# Fitting a minibinder to an Adf-1-like transcription factor

A tryptophan, the only one in the site, sits in a loop of the target, the transcription factor Adf-1-like from Liolophura japonica. Asparagine, valine and leucine follow it, and a glutamate-rich helix lies nearby. A 91-residue minibinder meets this surface with two helices. Nothing here has been assayed: all structures and effects on binding are computed predictions.

Target sequence: MPGQWSTEEIKQLICEVEERPTLWNVLVDEYRDRVKKSDSWKQVAEALNKEQCEVEKKFHTLRTQYAAEVKAEEKRKSGSEGVVKKSKWQYMEALSFVGAGMKKRQGSSSEVGPLYAC

Starting binder: SDERYARIIKNIGEQIRTLARVLERVRRTGDRVRLDEARAVTKALIRRVRRLIRRLESEKRRSEITERFIAVLRFFLRELRRILAALEALQ

Backbone model:
């Protein structure tokens, strides 16, 4: 099976990351602490019974897709007066907390903020 | 389960205090660094708190501690909305 990630595992990954502001909240001091961030990823990996590098890589992929979905949604807003068609991607709402680190620029590609990568 | 919610609530409280400190810094110094991030984090926490309240309210057997969690989360929601309004006024 490609990916080795079930929908249930992906939902759990998102929940575990959201619980750990060190991994996403740019305002907390621990966000910049490499040791504390690594410890948080280790806890996520343990909760899912997966390797730390694997969960970090998977979440980076999800964050990248989220950024693409946000960009696509913004384009639909520009072309639609007052009515917005929301993304159909099943993780869009669950990942909304990662938007805190994303820069918003009209007409340019937004780069997802720094992600902790393996 | 009760321990998990207590930990979540404690962490959200800490994040609210961090947001309040960012708001105070912008007011005191005019330094708008992190203002956009603070607004976005506040919105994310509002969504999180609302989801937690809905989940807890949907439990068929609601214990006294569940009611206490809901009460704290409703207080957090009010504080987060106040912070969001203040941050948006500074835009």
């Amino acid at each position: 099976m490609p990916g080795q990630w079930s929908t249930e595992e992906i939902k759990q990954l998102i929940c575990e990351v959201e619980e750990r502001p060190t991994l996403w909240n740019v305002l907390v001091d621990e966000y910049r602490d490499r040791v504390k961030k690594s410890d948080s990823w280790k806890q996520v990996a343990e909760a899912l019974n997966k390797e730390q590098c694997e969960v970090e890589k998977k979440f980076h992929t999800l964050r990248t897709q989220y950024a693409a979905e946000v960009k696509a949604e913004e384009k639909r807003k520009s072309g639609s007066e007052g009515v917005v068609k929301k993304s159909k991607w099943q993780y869009m709402e669950a990942l909304s907390f990662v938007g805190a680190g994303m820069k918003k620029r009209q007409g340019s590609s937004s780069e997802v903020g720094p992600l902790y990568a393996c | 389960s009760d321990e998990r919610y207590a930990r979540i609530i404690k962490n959200i409280g800490e994040q609210i205090r961090t947001l309040a400190r960012v708001l105070e810094r912008v007011r005191r110094t005019g330094d708008r660094v992190r203002l956009d991030e603070a607004r976005a984090v506040t919105k994310a926490l509002i969504r999180r708190v609302r989801r937690l309240i809905r989940r807890l309210e949907s439990e068929k057997r609601r214990s006294e501690i569940t009611e206490r969690f809901i009460a704290v989360l409703r207080f957090f929601l009010r504080e987060l909305r106040r912070i969001l309004a203040a941050l948006e006024a500074l835009q």

Binder helix 1 runs from the target's Glu16 and Glu19 past Pro21 to Asn25 and Leu27. Helix 2 crosses the same loop and reaches the target's Ala100, Phe97, Ser96 and Glu18. Every substitution is made in the binder, and each trial is compared with the working design, the best so far.

## Contacts with Glu19 and the target's loop

Problem 1. Binder Ile8 rests against target Glu19. Is the effect of p.Ile8Leu on affinity positive, negative, or null?

Solution. Negative, by prediction. The variant cannot be placed reliably on the target. The two side chains are isomers, so shape may matter here.

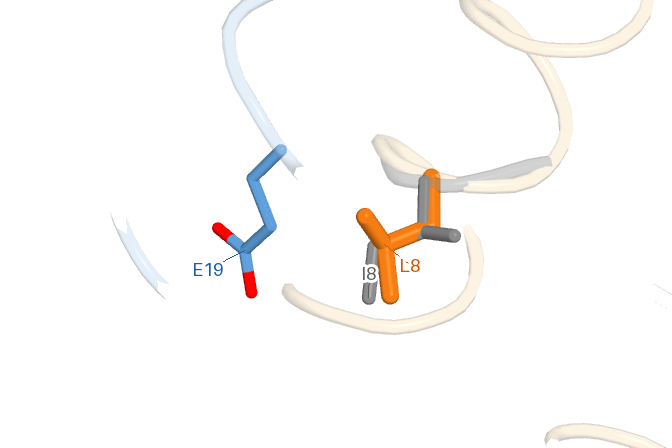
The p.Ile8Leu variant laid onto the earlier pose near Glu19, with the old side chain gray, the new one orange and target residues blue. Here and below, any dashes link polar atoms that lie close in one sampled model; some don't hold up in repeat predictions, and the text doesn't count them.

Problem 2. Binder Leu19 grazes target Leu27. Is the interaction likely to be reinforced by p.Leu19Tyr?

Solution. No, it is predicted to stay much as it is. Tyr19 lies against Leu27 and hydrogen-bonds to target Asn25, but binder Gln15 loses its own bond to Asn25. The exchange may be an even one.

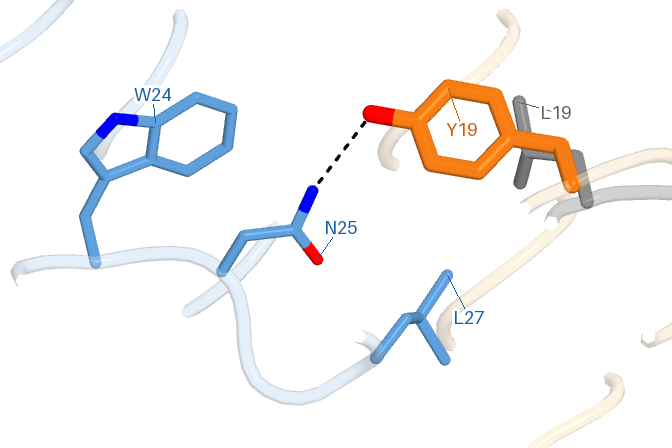
The p.Leu19Tyr substitution beside target Trp24, Asn25 and Leu27.

Problem 3. Binder Gln15 touches target Pro21 and hydrogen-bonds to Asn25, while binder Val41 meets Asn25 and Leu27. Should p.Gln15Glu with p.Val41Ile go into affinity maturation?

Solution. Optional; predicted binding seems unaffected, and the pair is left out. Both positions keep their partners, with Glu15 adding target Trp24 and Ile41 adding Ala100. Extra contact brings no evident benefit here.

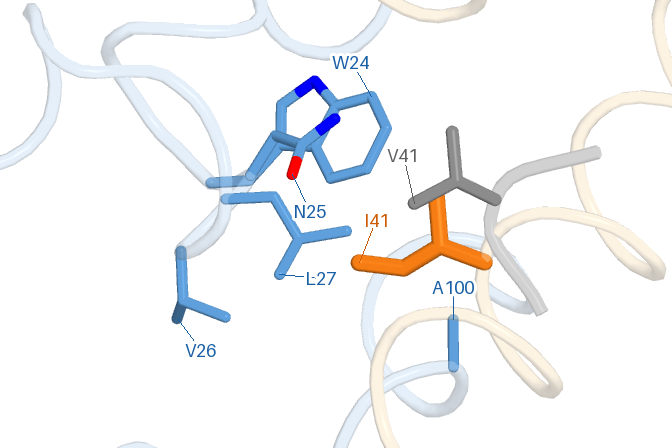
The p.Val41Ile substitution among target Trp24, Asn25, Val26, Leu27 and Ala100.

## Helix 2, from the target's loop to Glu18

Problem 4. Binder Arg34 leans on target Leu27, close to the like charge of target Arg32. What's the verdict on p.Arg34Asp?

Solution. Unfavourable, with much weaker predicted binding and no dependable arrangement of the complex. Reversing the charge might relieve repulsion, but aspartate also brings a short, charged side chain near a hydrophobic leucine, which may cost more.

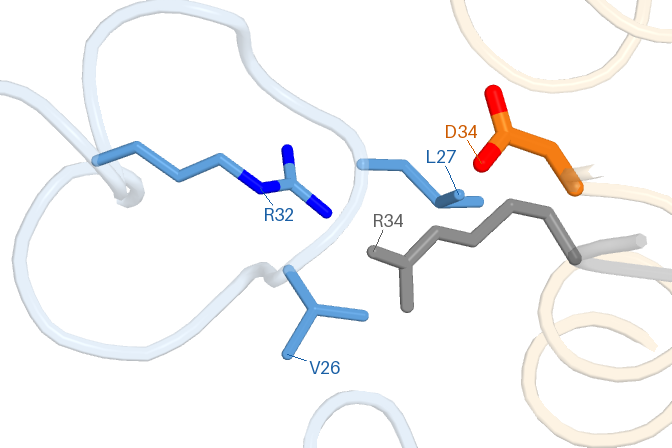
The p.Arg34Asp substitution near target Val26, Leu27 and Arg32.

Problem 5. Binder Glu37 contacts target Val26, and binder Ala44 contacts Phe97. Is the effect of p.Glu37Met with p.Ala44Ile on affinity positive, negative, or null?

Solution. Strongly negative in the prediction, and the binder's placement becomes uncertain. Isoleucine could crowd Phe97, but neither substitution can be blamed separately.

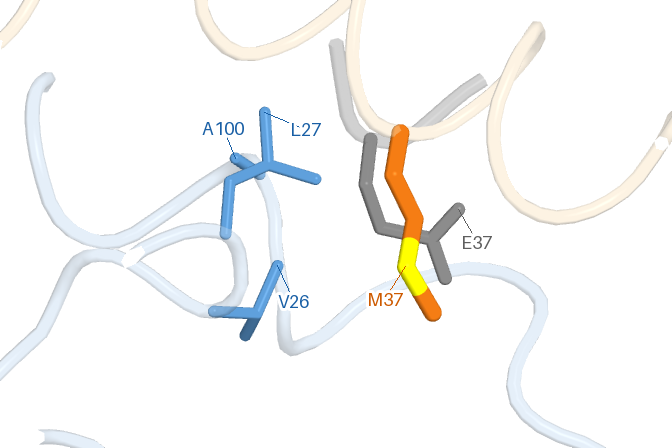
The p.Glu37Met substitution with target Val26, Leu27 and Ala100.

Problem 6. Binder Arg51 forms a salt bridge with target Glu18. Is the interaction likely to be reinforced by p.Arg51Trp?

Solution. No, it is predicted to be undermined. No trustworthy pose emerges. Tryptophan has no positive charge to offer glutamate, so losing the bridge is a plausible cause.

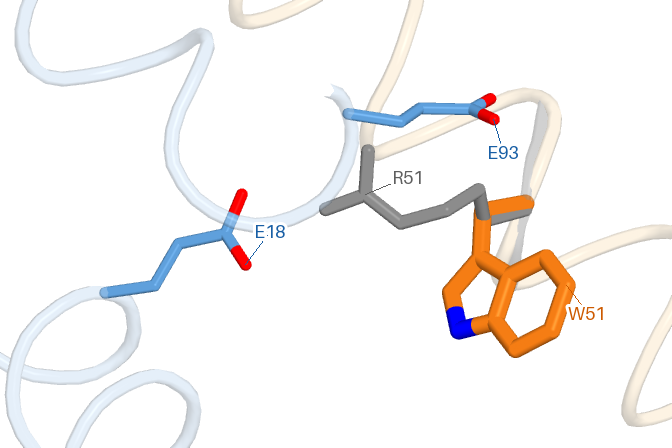
The p.Arg51Trp variant laid onto the earlier pose, near target Glu18 and Glu93.

Problem 7. Binder Ala38 only brushes target Leu27. Should p.Ala38Glu go into affinity maturation?

Solution. No; it seems to undermine predicted binding severely, leaving the docking unresolved. A larger, charged side chain probably fits poorly beside leucine, where it would shed water without gaining a partner.

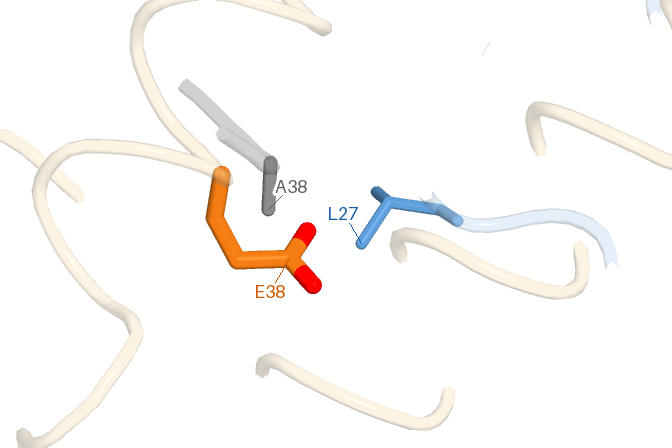
The p.Ala38Glu substitution beside target Leu27.

## Along helix 1

Problem 8. Binder Arg4 forms salt bridges with target Glu16 and Glu19, and binder Gln15 engages Pro21 and Asn25. What's the verdict on p.Arg4Lys with p.Gln15Ile?

Solution. Unfavourable: computed binding is far weaker, with no reliable pose. Lysine keeps the charge, whereas isoleucine's side chain cannot hydrogen-bond to Asn25. That loss may contribute, although the trial does not separate the two.

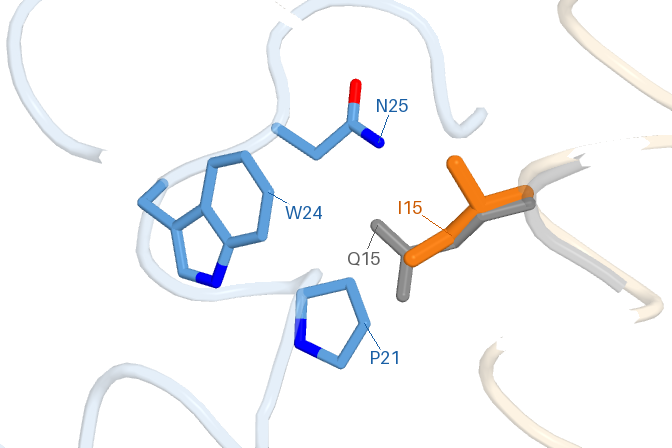
The variant carrying p.Gln15Ile laid onto the earlier pose, with target Pro21, Trp24 and Asn25.

Problem 9. Binder Thr18 sits against target Leu27, while binder Arg25 has no lasting target contact. Is the effect of p.Thr18Val with p.Arg25Glu on affinity positive, negative, or null?

Solution. Positive, with a large predicted gain, and both enter the working design. Val18 still meets Leu27, and Glu25 finds no steady partner. Leu27 gains binder Val22 and loses Arg34, while binder Ala44 reaches target Trp24. Swapping a hydroxyl for a methyl plausibly suits leucine, and Glu25 may temper the binder's abundant positive charge. The credit belongs to the pair.

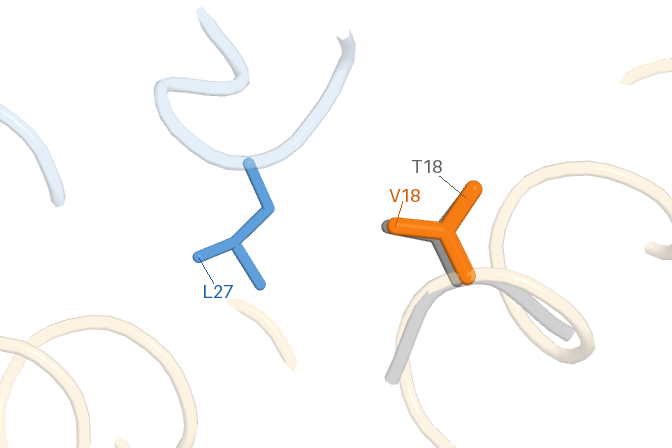
The p.Thr18Val substitution beside target Leu27.

Problem 10. Binder Ile8 still rests on target Glu19. Is the interaction likely to be reinforced by p.Ile8Val?

Solution. No, modelled binding weakens. The pose shifts, leaving Val8 skimming target Glu18. Binder Arg7 and Asn11 gain contacts with Glu19, but Arg4 loses its salt bridges and Gln15 trades target Pro21 for Trp24. The shorter side chain may seat this design's helix less securely.

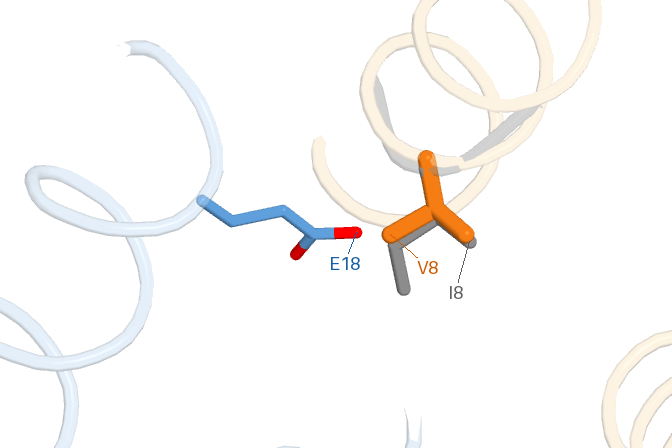
The p.Ile8Val substitution near target Glu18, with the old binder laid onto the new pose.

## Helix 2, around the target's tryptophan

Problem 11. Binder Ala40 lies against target Ala100. Should p.Ala40Gly go into affinity maturation?

Solution. Yes; it seems to boost predicted binding, and it joins the working design. Gly40 hardly reaches Ala100. Glycine usually destabilises a helix, and the contacts do not explain the gain, though removing the methyl might ease a tight fit.

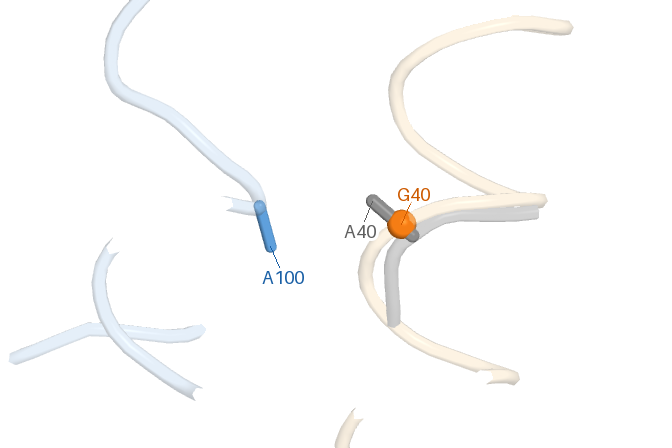
The p.Ala40Gly substitution opposite target Ala100.

Problem 12. Binder Ala44 touches target Trp24 and Phe97. What's the verdict on p.Ala44Val?

Solution. Neutral. Predicted binding is about the same, so alanine stays. Val44 keeps both aromatic partners and adds target Ala100, but binder Val41 loses Trp24 and binder Arg47 loses its hydrogen bonds to Ser96. Gains and losses may cancel.

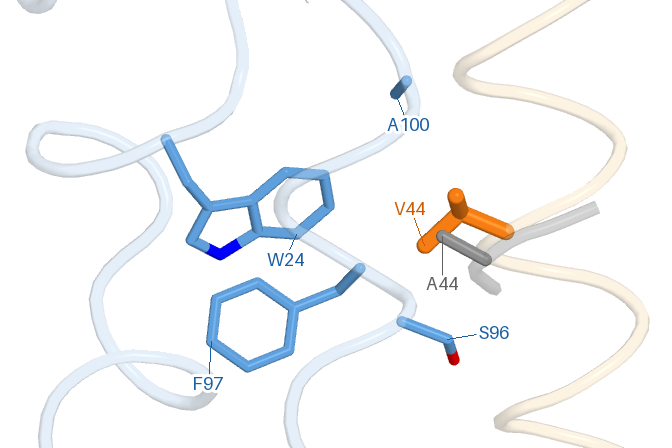
The p.Ala44Val substitution among target Trp24, Ser96, Phe97 and Ala100.

Problem 13. Binder Val41 nestles against target Trp24, Asn25 and Leu27. Is the effect of p.Val41Asn on affinity positive, negative, or null?

Solution. Negative, by a wide computed margin. The complex has no convincing geometry. A polar amide is probably costly to bury between tryptophan and leucine, where valine, or the isoleucine tried earlier, offers a nonpolar surface.

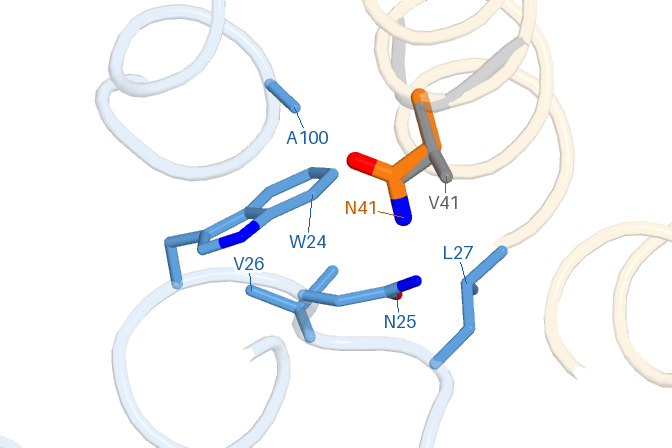
The p.Val41Asn variant laid onto the earlier pose, with target Trp24, Asn25, Val26, Leu27 and Ala100.

Problem 14. Binder Arg48 lies along target Glu18 and forms a salt bridge with it. Is the interaction likely to be reinforced by p.Arg48Gln?

Solution. Yes, reinforcement is predicted, and the substitution is carried forward. Gln48 touches Glu18 without the bridge. Binder Asn11 regains a hydrogen bond to the backbone of target Glu19, while binder Arg7 approaches the like-charged target Arg20. With binder Arg51 already paired to Glu18, another arginine may be surplus.

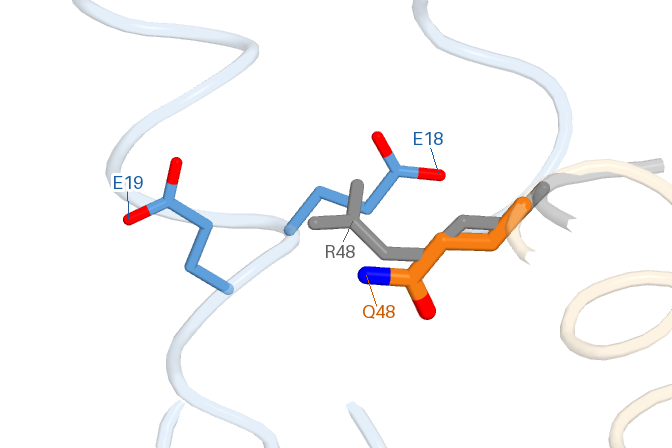
The p.Arg48Gln substitution beside target Glu18 and Glu19.

Problem 15. Binder Leu45 contacts target Trp24, and binder Arg47 hydrogen-bonds to the side chain and backbone of Ser96. Should p.Leu45Met with p.Arg47Leu go into affinity maturation?

Solution. No; the pair is expected to undermine binding. Both new side chains make only glancing contact with those partners, and binder Asn11 loses its backbone bond to target Glu19. Looser packing, lost hydrogen bonds or both could be responsible.

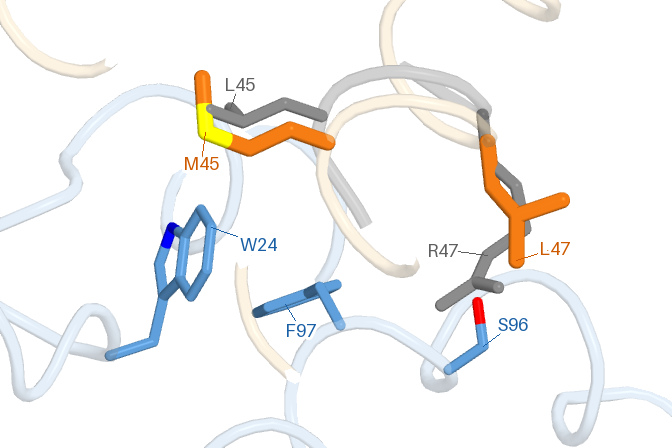
The p.Arg47Leu and p.Leu45Met substitutions with target Trp24, Ser96 and Phe97.

## The charged edges of the site

Problem 16. Binder Arg4 pairs with target Glu16 and Glu19. What's the verdict on p.Arg4Asn?

Solution. Neutral. Modelled binding is essentially unchanged, and arginine stays. Asn4 just grazes Glu19, and binder Arg47 loses its bond to the backbone of target Ser96. The salt bridges appear dispensable, perhaps because water competes for exposed charges.

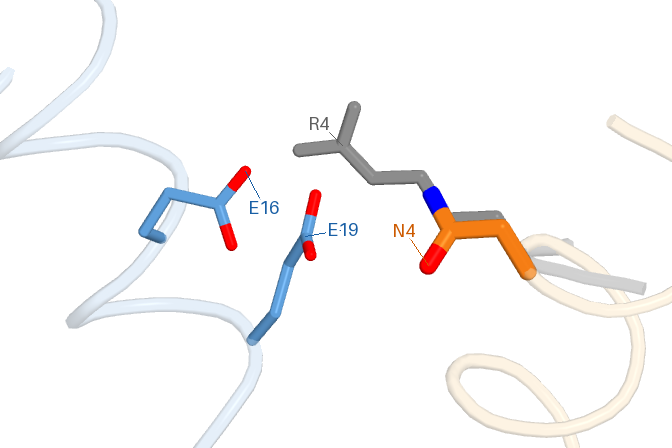
The p.Arg4Asn substitution near target Glu16 and Glu19.

Problem 17. Binder Arg4 again starts out bridging target Glu16 and Glu19. Is the effect of p.Arg4Val on affinity positive, negative, or null?

Solution. Sharply negative, as computed. The binder adopts a different pose, with Val4 faintly touching target Glu93. Since asparagine also gives up the bridges, lost charge alone is an unlikely explanation. This position may prefer a polar side chain.

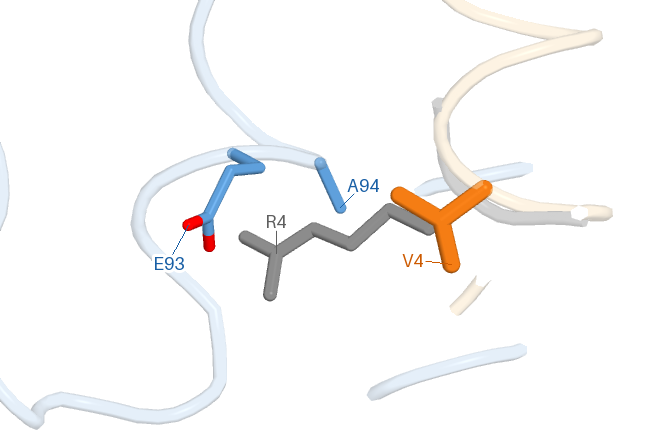
The p.Arg4Val substitution near target Glu93 and Ala94, with the old binder laid onto the new pose.

Problem 18. Binder Ile8 contacts target Glu19 in a working design that now includes Gly40 and Gln48. Is the interaction likely to be reinforced by p.Ile8Val here?

Solution. No, the prediction leaves it about as it is, and isoleucine remains. This time Val8 holds the contact with Glu19. The contrast with trial 10 suggests that tolerance for valine depends on the rest of the interface.

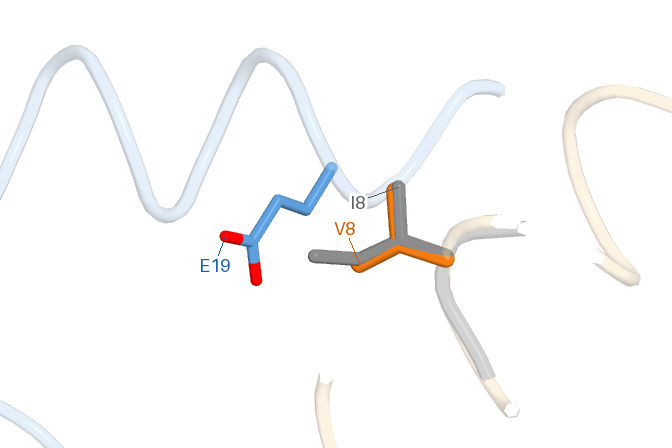
The p.Ile8Val substitution beside target Glu19.

Problem 19. Binder Glu37 touches target Val26 and forms a salt bridge with Arg105. Should p.Glu37Ala go into affinity maturation?

Solution. Optional; computed binding seems unaffected, and glutamate is kept. Ala37 scarcely reaches target Val26, Leu27 and Ala100, and binder Leu19 loses contact with Leu27. The bridge apparently contributes little on balance.

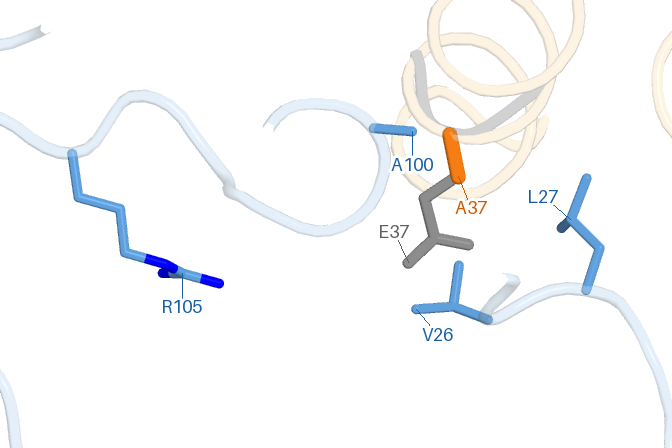
The p.Glu37Ala substitution with target Val26, Leu27, Ala100 and Arg105.

## The whole interface

The best design comes from trial 14 and carries p.Thr18Val, p.Arg25Glu, p.Ala40Gly and p.Arg48Gln. It is predicted to bind far better than the start, and its interface is modelled with confidence.

Final binder: SDERYARIIKNIGEQIRVLARVLEEVRRTGDRVRLDEARGVTKALIRQVRRLIRRLESEKRRSEITERFIAVLRFFLRELRRILAALEALQ

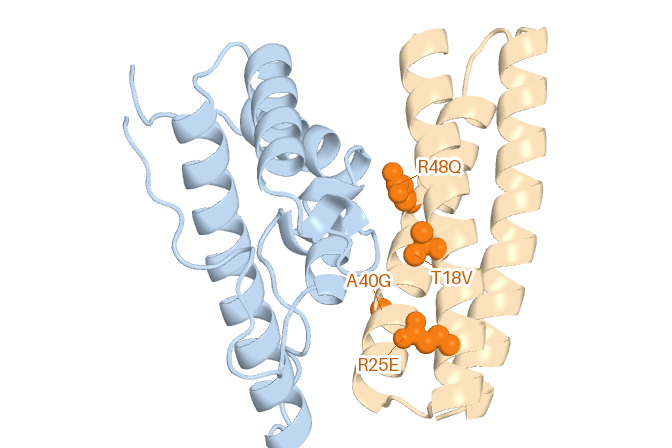
The final complex, with the target pale blue, the binder pale orange and side chains that differ from the start as orange spheres.

The predictions favour a nonpolar centre over the target's Trp24, Leu27 and Phe97, supplied by binder Val18, Leu19, Val41, Ala44 and Leu45, with glycine at position 40 opposite target Ala100. The evidence for Val18 comes only in company with Glu25.

Around that centre, the favoured design places polar side chains: binder Asn11 at the backbone of target Glu19, Gln15 at Asn25, Arg47 at Ser96, and neutral Gln48 alongside positive Arg51 at Glu18. Isoleucine is the most dependable choice tried at binder position 8, position 4 accepts arginine or asparagine, and position 37 can do without its charge.

The predictions disfavour acidic residues at binder positions 34 and 38, asparagine at 41, valine at 4, leucine at 8 and tryptophan at 51. They lean toward keeping the target's tryptophan and leucine in nonpolar company and judging each salt bridge individually.